Designing a minibinder for a rosid R3H domain-containing protein

Target sequence: MSTTQFAMVEELAFLVKDNLPSKHLVLSMEEALVNFLQDDNSADGVLELEPMDSYNRLLLHRLADIFGFAHESVGEGVDRHLILERCSETSMYANTDESLN

Starting binder sequence: MSIEEIRELIRKLLEAYRKLRSGDYEAFKRASRNERRIFRELANTPEFHEFMKSFSPSVRGSILLEFLIRVDFLEERARRRRRRRRR

Here is the predicted structure of the unmutated complex.
């Protein structure tokens, strides 16, 4: 469990190496996800993110895997964005690269 | 490293993590200086993995992100500020 998670974080760190705006994005979203998980309420446990380009979506798909969210990109063109859904079982959570598009 | 050294390093990392989450960046930087350099080695030990199992997956992810990404972010931001002071 923790070994796989560590490798995911190292990969993300490499992807944002030497890119201050990308580091800031990942860290800001990490804070948002922690807050989302701590707040029980929103009925559905679904978080819809703002539209963003494919590179930023890739970074956030990786972050979602680290935290154990179900994730997929939806919408087209300038409207394309991620939908995240939390799961109670992190061991069932398989990384899916096909949703990065 | 001995088991006692590993446990002491883990305790120091957690203390630094708490200072970061409370917003005390200078205390975080001081508390984590040596531990940041060896974090990858520490994270490969069985003692570290066993200790981390006591946290939820999201807390583990947050700790790892902070020591692998936020530390680099803060250091790079500080480097850019120093370069701009050329006078």
């Amino acid at each position: 469990m923790s070994t796989t998670q560590f490798a995911m974080v190292e990969e993300l760190a490499f992807l944002v190496k030497d890119n201050l705006p990308s580091k800031h994005l990942v860290l800001s979203m990490e804070e948002a996800l922690v807050n989302f998980l701590q707040d029980d309420n929103s009925a559905d446990g679904v978080l819809e993110l703002e539209p963003m380009d494919s590179y930023n979506r890739l970074l956030l798909h990786r972050l979602a895997d680290i935290f154990g969210f179900a994730h997929e990109s939806v919408g087209e063109g300038v409207d394309r964005h991620l939908i995240l859904e939390r799961c109670s079982e992190t061991s069932m959570y398989a990384n899916t690269d096909e949703s990065l598009n | 490293m001995s088991i006692e050294e590993i446990r002491e390093l883990i305790r120091k990392l957690l203390e630094a993590y708490r200072k970061l989450r409370s917003g005390d960046y200078e205390a975080f930087k001081r508390a984590s200086r040596n531990e940041r350099r060896i974090f990858r080695e520490l994270a490969n030990t069985p003692e570290f993995h066993e200790f981390m199992k006591s946290f939820s997956p999201s807390v583990r992810g947050s700790i790892l992100l902070e020591f692998l990404i936020r530390v680099d972010f803060l250091e790079e931001r500080a480097r850019r500020r120093r370069r701009r002071r050329r006078r």

All structures and outcomes here come from a computational model, so they are plausible predictions that no experiment has checked.

Design 1. The substitution p.His49Tyr, in the binder's third helix, is expected to hurt. Histidine hydrogen-bonds to target Ser2 and rests against Thr3. Tyrosine lies against target Met1 and Thr3 but makes no such bond, a loss that its larger ring apparently cannot offset.

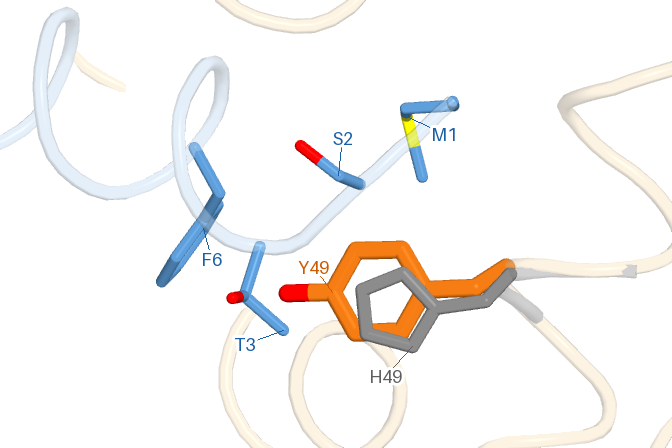
The site of p.His49Tyr with target Met1, Ser2, Thr3 and Phe6, showing the old side chain in gray, the new one in orange and target residues in blue. Each close-up shows one of several predicted models, with close polar atoms joined by dashes; the text goes by what most predictions agree on, which may be fewer bonds.

Design 2. In the fourth helix, p.Ser62Tyr + p.Leu64Glu is expected to hurt badly. Binder Ser62 hydrogen-bonds to target Glu30, while Leu64 covers target Gln5, Phe6 and Val9. The variant cannot be placed reliably on the target. A bulky ring at a small polar site or a charge against a greasy patch could each be responsible.

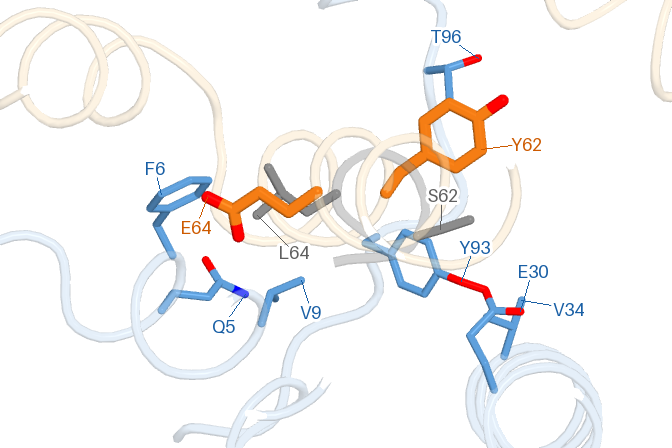
The sites of p.Ser62Tyr + p.Leu64Glu with target Gln5, Phe6, Val9, Glu30 and Val34.

Design 3. Combining p.Arg60His + p.Asp72Asn, both in the fourth helix, is expected to hurt greatly. Binder Arg60 touches target Met1 and hydrogen-bonds to Gln5, whereas Asp72 only grazes target Lys23. No dependable arrangement emerges for the variant. Histidine may be too short to reach the glutamine, and asparagine gives up a charge near the lysine.

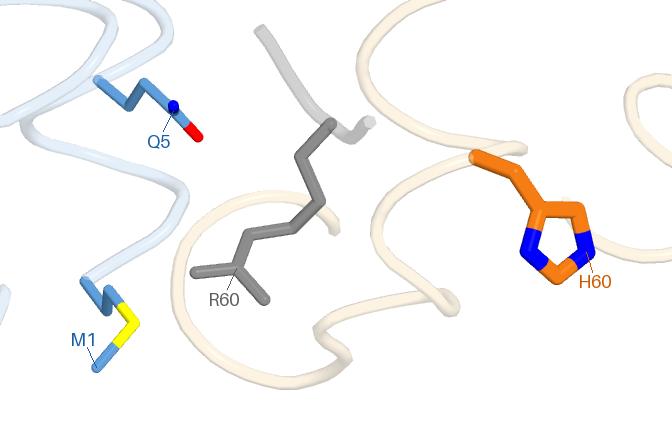
The site of p.Arg60His with target Met1 and Gln5, the variant overlaid on the earlier design's pose.

Design 4. The fourth-helix pair p.Leu64Val + p.Arg70His is expected to hurt severely. Binder Leu64 lies across target Gln5, Phe6 and Val9, and Arg70 leans on target Leu27. The variant's position is too uncertain to read contacts from. Both side chains become shorter, and valine favors helices less than leucine, but their effects cannot be separated.

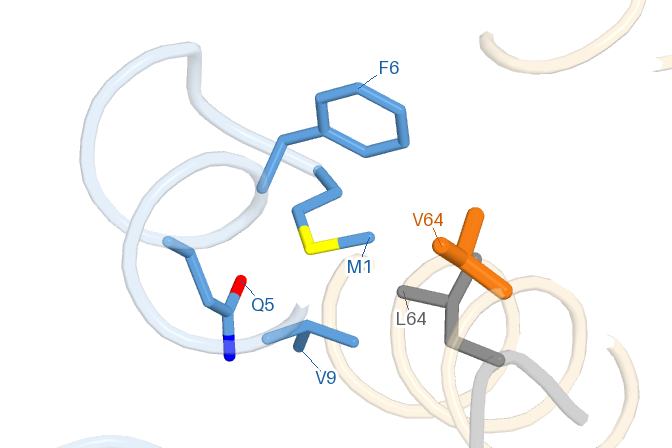
The site of p.Leu64Val with target Met1, Gln5, Phe6 and Val9.

Design 5. Also in the fourth helix, p.Ser58Ala + p.Leu68Ile is expected to help. Binder Ala58 keeps serine's contact with target Phe67, and Ile68 keeps leucine's with target Phe6 and Val9. Binder Arg21 additionally reaches target Val34. Alanine suits both a helix and an aromatic neighbor, and isoleucine may fit more snugly, though neither is tested alone. Both carry forward in the best design so far.

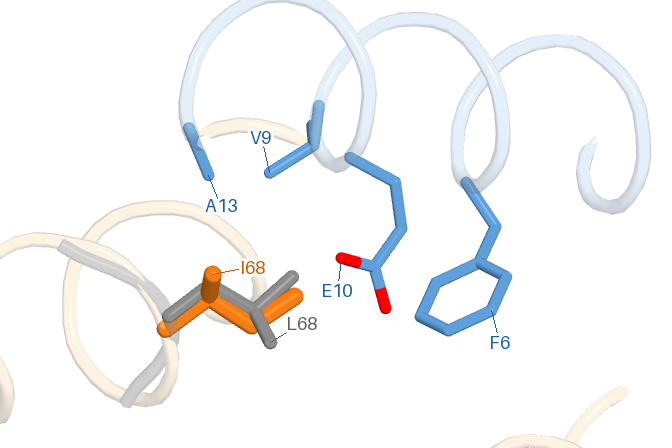
The site of p.Leu68Ile with target Phe6, Val9, Glu10 and Ala13.

Design 6. Adding p.Asn44Asp + p.Ile68Tyr, in the second and fourth helices, is expected to hurt. Binder Asn44 brushes target Phe6, whereas aspartate sits near the similarly charged target Glu10. Tyr68 meets target Val9 and Glu10, giving up isoleucine's contact with Phe6. Binder Arg40 also loses its salt bridge to target Glu10. Repulsion, an oversized ring or both may be at work.

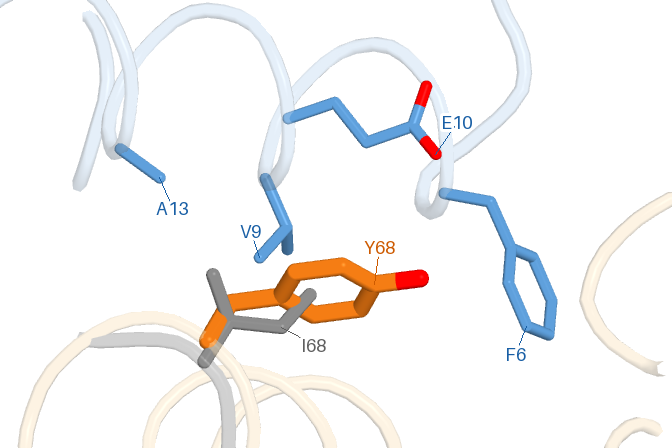
The site of p.Ile68Tyr with target Phe6, Val9, Glu10 and Ala13.

Design 7. On its own, p.Arg21Tyr in the first helix is expected to hurt substantially. Arginine forms a salt bridge with target Glu30 and touches Val34, while tyrosine finds no lasting partner. This acidic spot seems to call for a long, positively charged side chain.

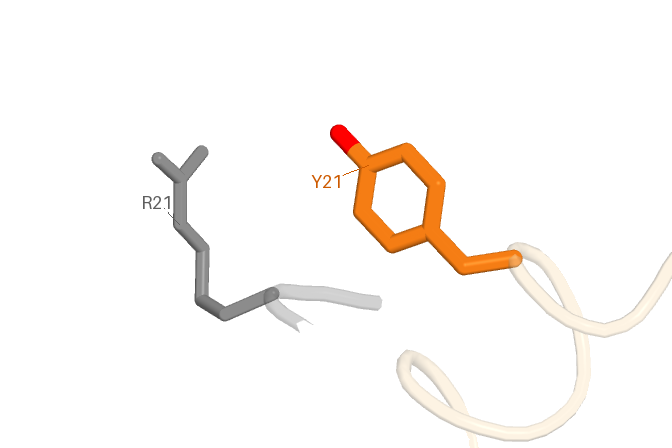
The site of p.Arg21Tyr, with the old binder overlaid on the new pose and no target residue near enough to draw.

Design 8. The fourth-helix substitution p.Phe73Asp is expected to make little difference. Phenylalanine spreads over target Leu20, Lys23, His24 and Leu27, of which aspartate retains only Lys23. Binder Leu65 also slips off target Leu63 and Phe67. A new hydrogen bond from binder Arg77 to target His24, and a negative charge beside the lysine, may compensate. The best design so far keeps Phe73.

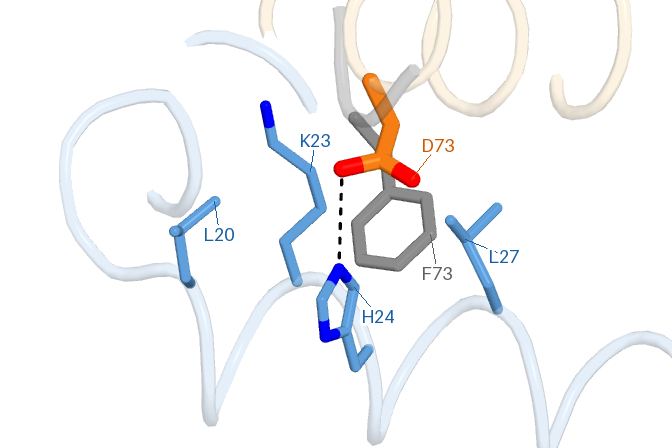
The site of p.Phe73Asp with target Leu20, Lys23, His24 and Leu27.

Design 9. One turn earlier in that helix, p.Ile69Glu is expected to hurt badly. Isoleucine nestles among target Leu12, Ala13, Lys23 and Leu27, and with glutamate the model finds no convincing complex. Burying a charge in this mostly hydrophobic pocket is probably too costly, even with a lysine nearby.

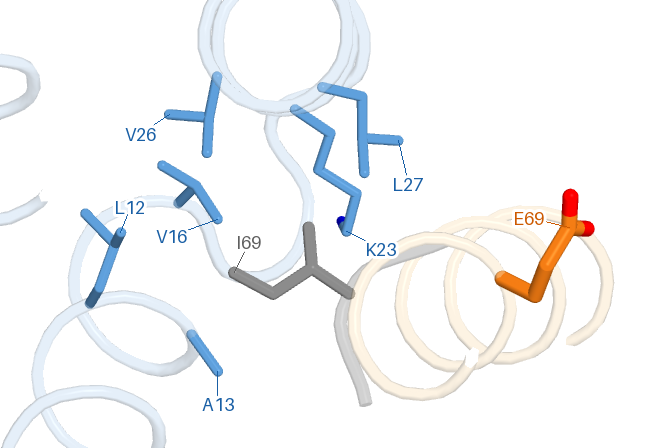
The site of p.Ile69Glu with target Leu12, Ala13, Lys23 and Leu27, the variant overlaid on the earlier design's pose.

Design 10. In the first helix, p.Tyr17Gln is expected to hurt. Neither side chain contacts the target consistently, yet binder Arg21 loses touch with target Val34, and binder Ile69 with target Lys23. Direct contacts do not explain this result; tyrosine may support the binder's own fold.

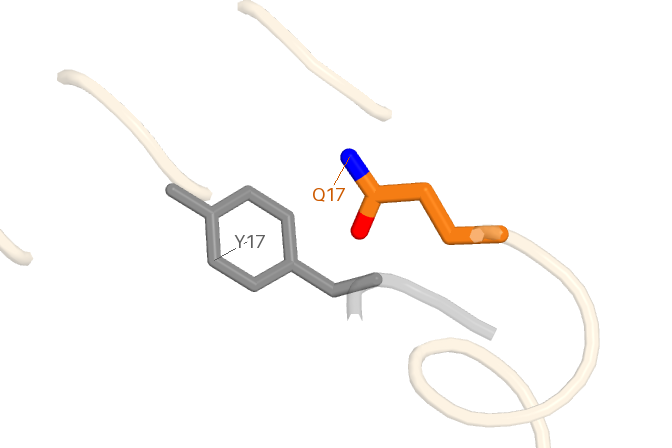
The site of p.Tyr17Gln, with the old binder overlaid on the new pose and no target residue near enough to draw.

Design 11. Late in the fourth helix, p.Arg80Glu is expected to help. Arginine rests on Leu20 in a target loop, which glutamate only skims. Meanwhile, binder Glu76 gains a salt bridge to target Lys23, and binder Arg40 settles against target Glu10. Removing the arginine may free Glu76 to pair with the lysine. Glu80 joins the best design so far.

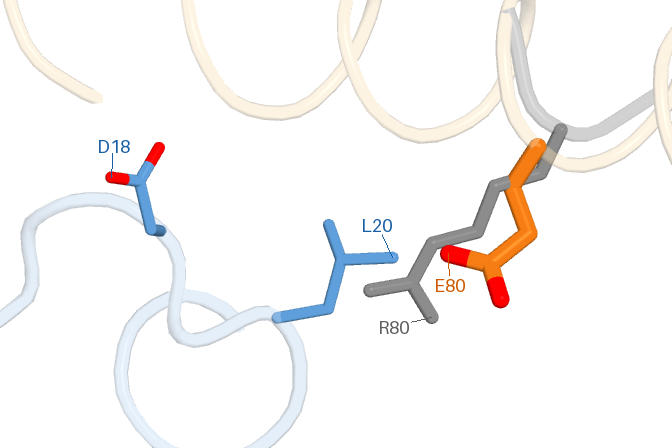
The site of p.Arg80Glu with target Asp18 and Leu20.

Design 12. Together, p.Arg60Met + p.Phe73Tyr in the fourth helix are expected to hurt greatly. Binder Met60 touches target Gln5 but lacks arginine's hydrogen bond. Tyr73 preserves the ring's contacts and adds a hydrogen bond to target His24. The salt bridge from binder Arg21 to target Glu30 disappears. The lost polar links may outweigh the new one, though neither substitution can be singled out.

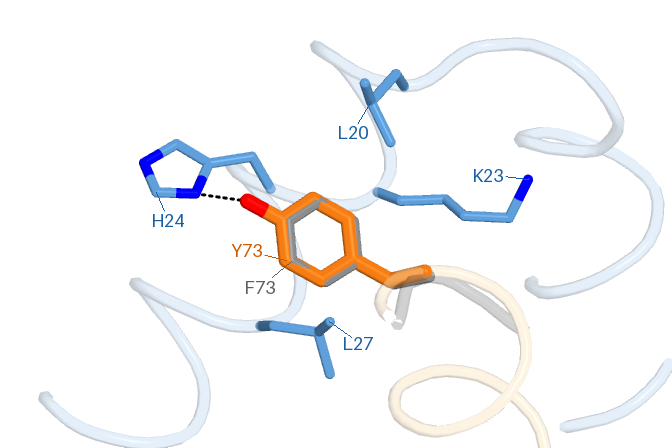
The site of p.Phe73Tyr with target Leu20, Lys23, His24 and Leu27.

Design 13. The fourth-helix substitution p.Ser62Thr is expected to hurt. Serine's hydrogen bond to target Glu30 gives way to glancing contacts with target Glu30, Val34, Phe67 and Met92. Binder Arg21 loses its salt bridge to Glu30 too. Even an extra methyl group may be enough to disturb this polar cluster.

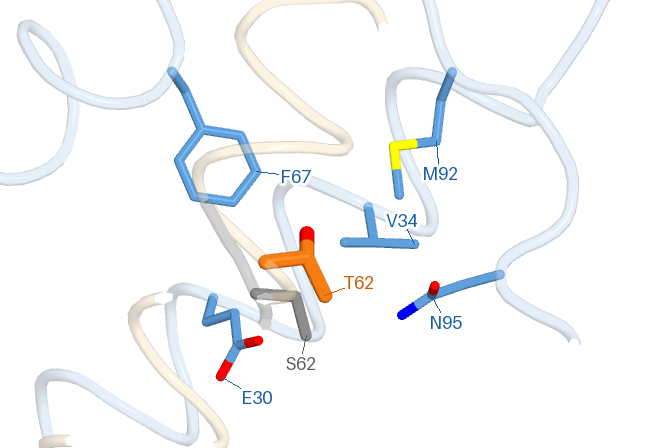
The site of p.Ser62Thr with target Glu30, Val34, Phe67 and Met92, the old binder overlaid on the new pose.

Design 14. Within the fourth helix, p.Leu64Tyr + p.Glu80Ser is expected to help. Like leucine, binder Tyr64 covers target Gln5, Phe6 and Val9, while Ser80 drops glutamate's faint contact with target Leu20. Binder Phe39 gains contact with target Phe6, although binder Arg40 loses its salt bridge to target Glu10. A broader ring may fill the aromatic patch better, but serine could also contribute. Both enter the best design so far.

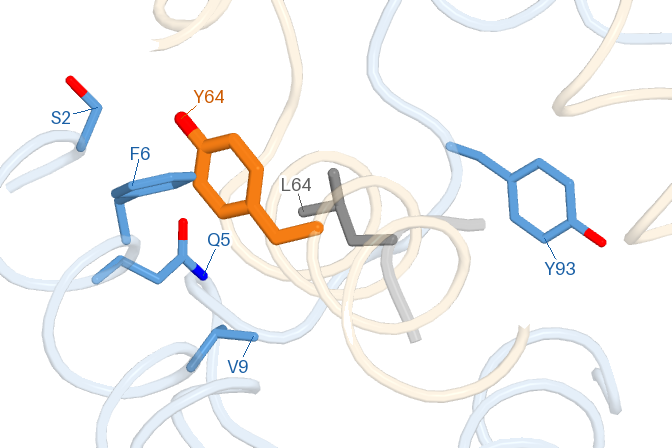
The site of p.Leu64Tyr with target Gln5, Phe6, Val9 and Tyr93.

Design 15. Spanning the third and fourth helices, p.Lys53Tyr + p.Leu65Phe is expected to hurt severely. Binder position 53 merely brushes the target's N-terminus with either residue. Leu65 fits among target Val9, Glu30, Leu63 and Phe67; phenylalanine leaves Val9 and reaches Val26 and Leu27. The binder shifts, breaking the backbone hydrogen bond between its Pro57 and target Gln5. The ring at 65 may be too bulky, although it is not tested alone.

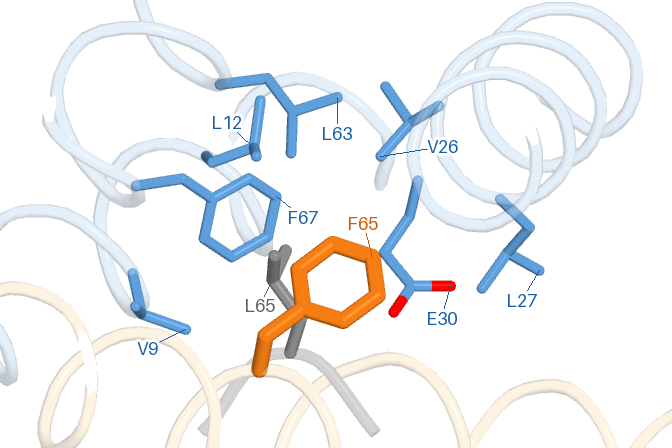
The site of p.Leu65Phe with target Val9, Val26, Leu27, Glu30, Leu63 and Phe67.

Design 16. The fourth-helix combination p.Ser62Arg + p.Phe73Tyr is expected to hurt. Binder Arg62 extends to target Val34 and Leu100, abandoning serine's hydrogen bond to Glu30, and binder Arg21 loses its salt bridge there. Tyr73 keeps phenylalanine's partners without bonding to target His24. The disruption resembles that caused by threonine at 62, but a cost from tyrosine remains possible.

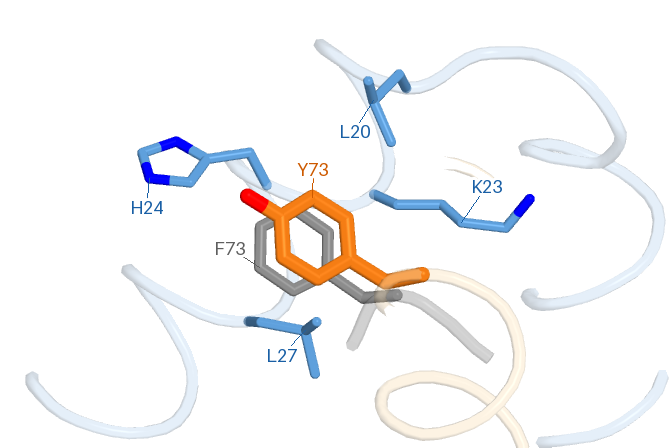
The site of p.Phe73Tyr with target Leu20, Lys23, His24 and Leu27.

The best design overall is design 14, which differs from the start by p.Ser58Ala + p.Leu64Tyr + p.Leu68Ile + p.Arg80Ser. It is expected to be far better than the starting binder, and its interface is modelled with confidence.

Final binder sequence: MSIEEIRELIRKLLEAYRKLRSGDYEAFKRASRNERRIFRELANTPEFHEFMKSFSPAVRGSIYLEFIIRVDFLEERARSRRRRRRR

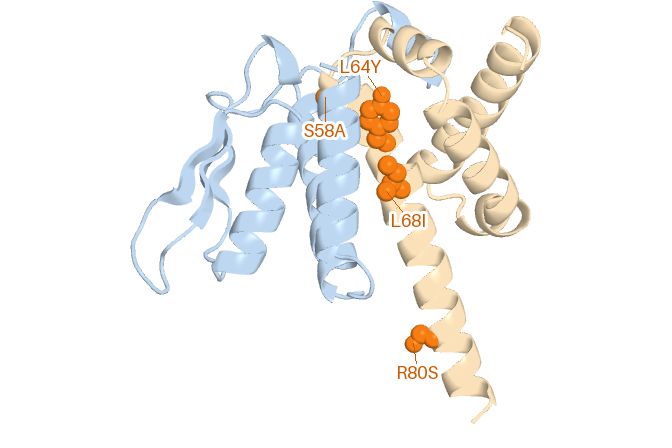
The whole final complex, with the target pale blue, the binder pale orange and side chains that differ from the start as orange spheres.

For this target, the predictions favor a binder whose fourth helix presents a hydrophobic face. Binder Tyr64 and Ile68, joined by Phe39 from the second helix, cover target Phe6 and its surroundings. Aliphatic Leu65 and Ile69 fill the surface lined by target Val9, Leu12, Leu27, Leu63 and Phe67, and a small alanine at 58 fits beside target Phe67 and Met92.

Polar contacts frame this core. The predictions favor a long cation at binder position 21 and a small serine at 62, both engaging target Glu30. They also favor keeping binder Arg60, which bonds to target Gln5, and Arg70, which pairs with target Glu30 and Glu31 in the final model. Binder His49 and Tyr17 are worth retaining, while position 73 tolerates aspartate and position 80 needs no steady target contact.

The predictions argue against a charge at binder position 69, anything larger than serine at 62, and loss of the positive charge at 21. Paired substitutions suggest, less firmly, avoiding aromatic rings at 65 and 68, glutamate or valine at 64, and an acidic residue at 44 beside target Glu10.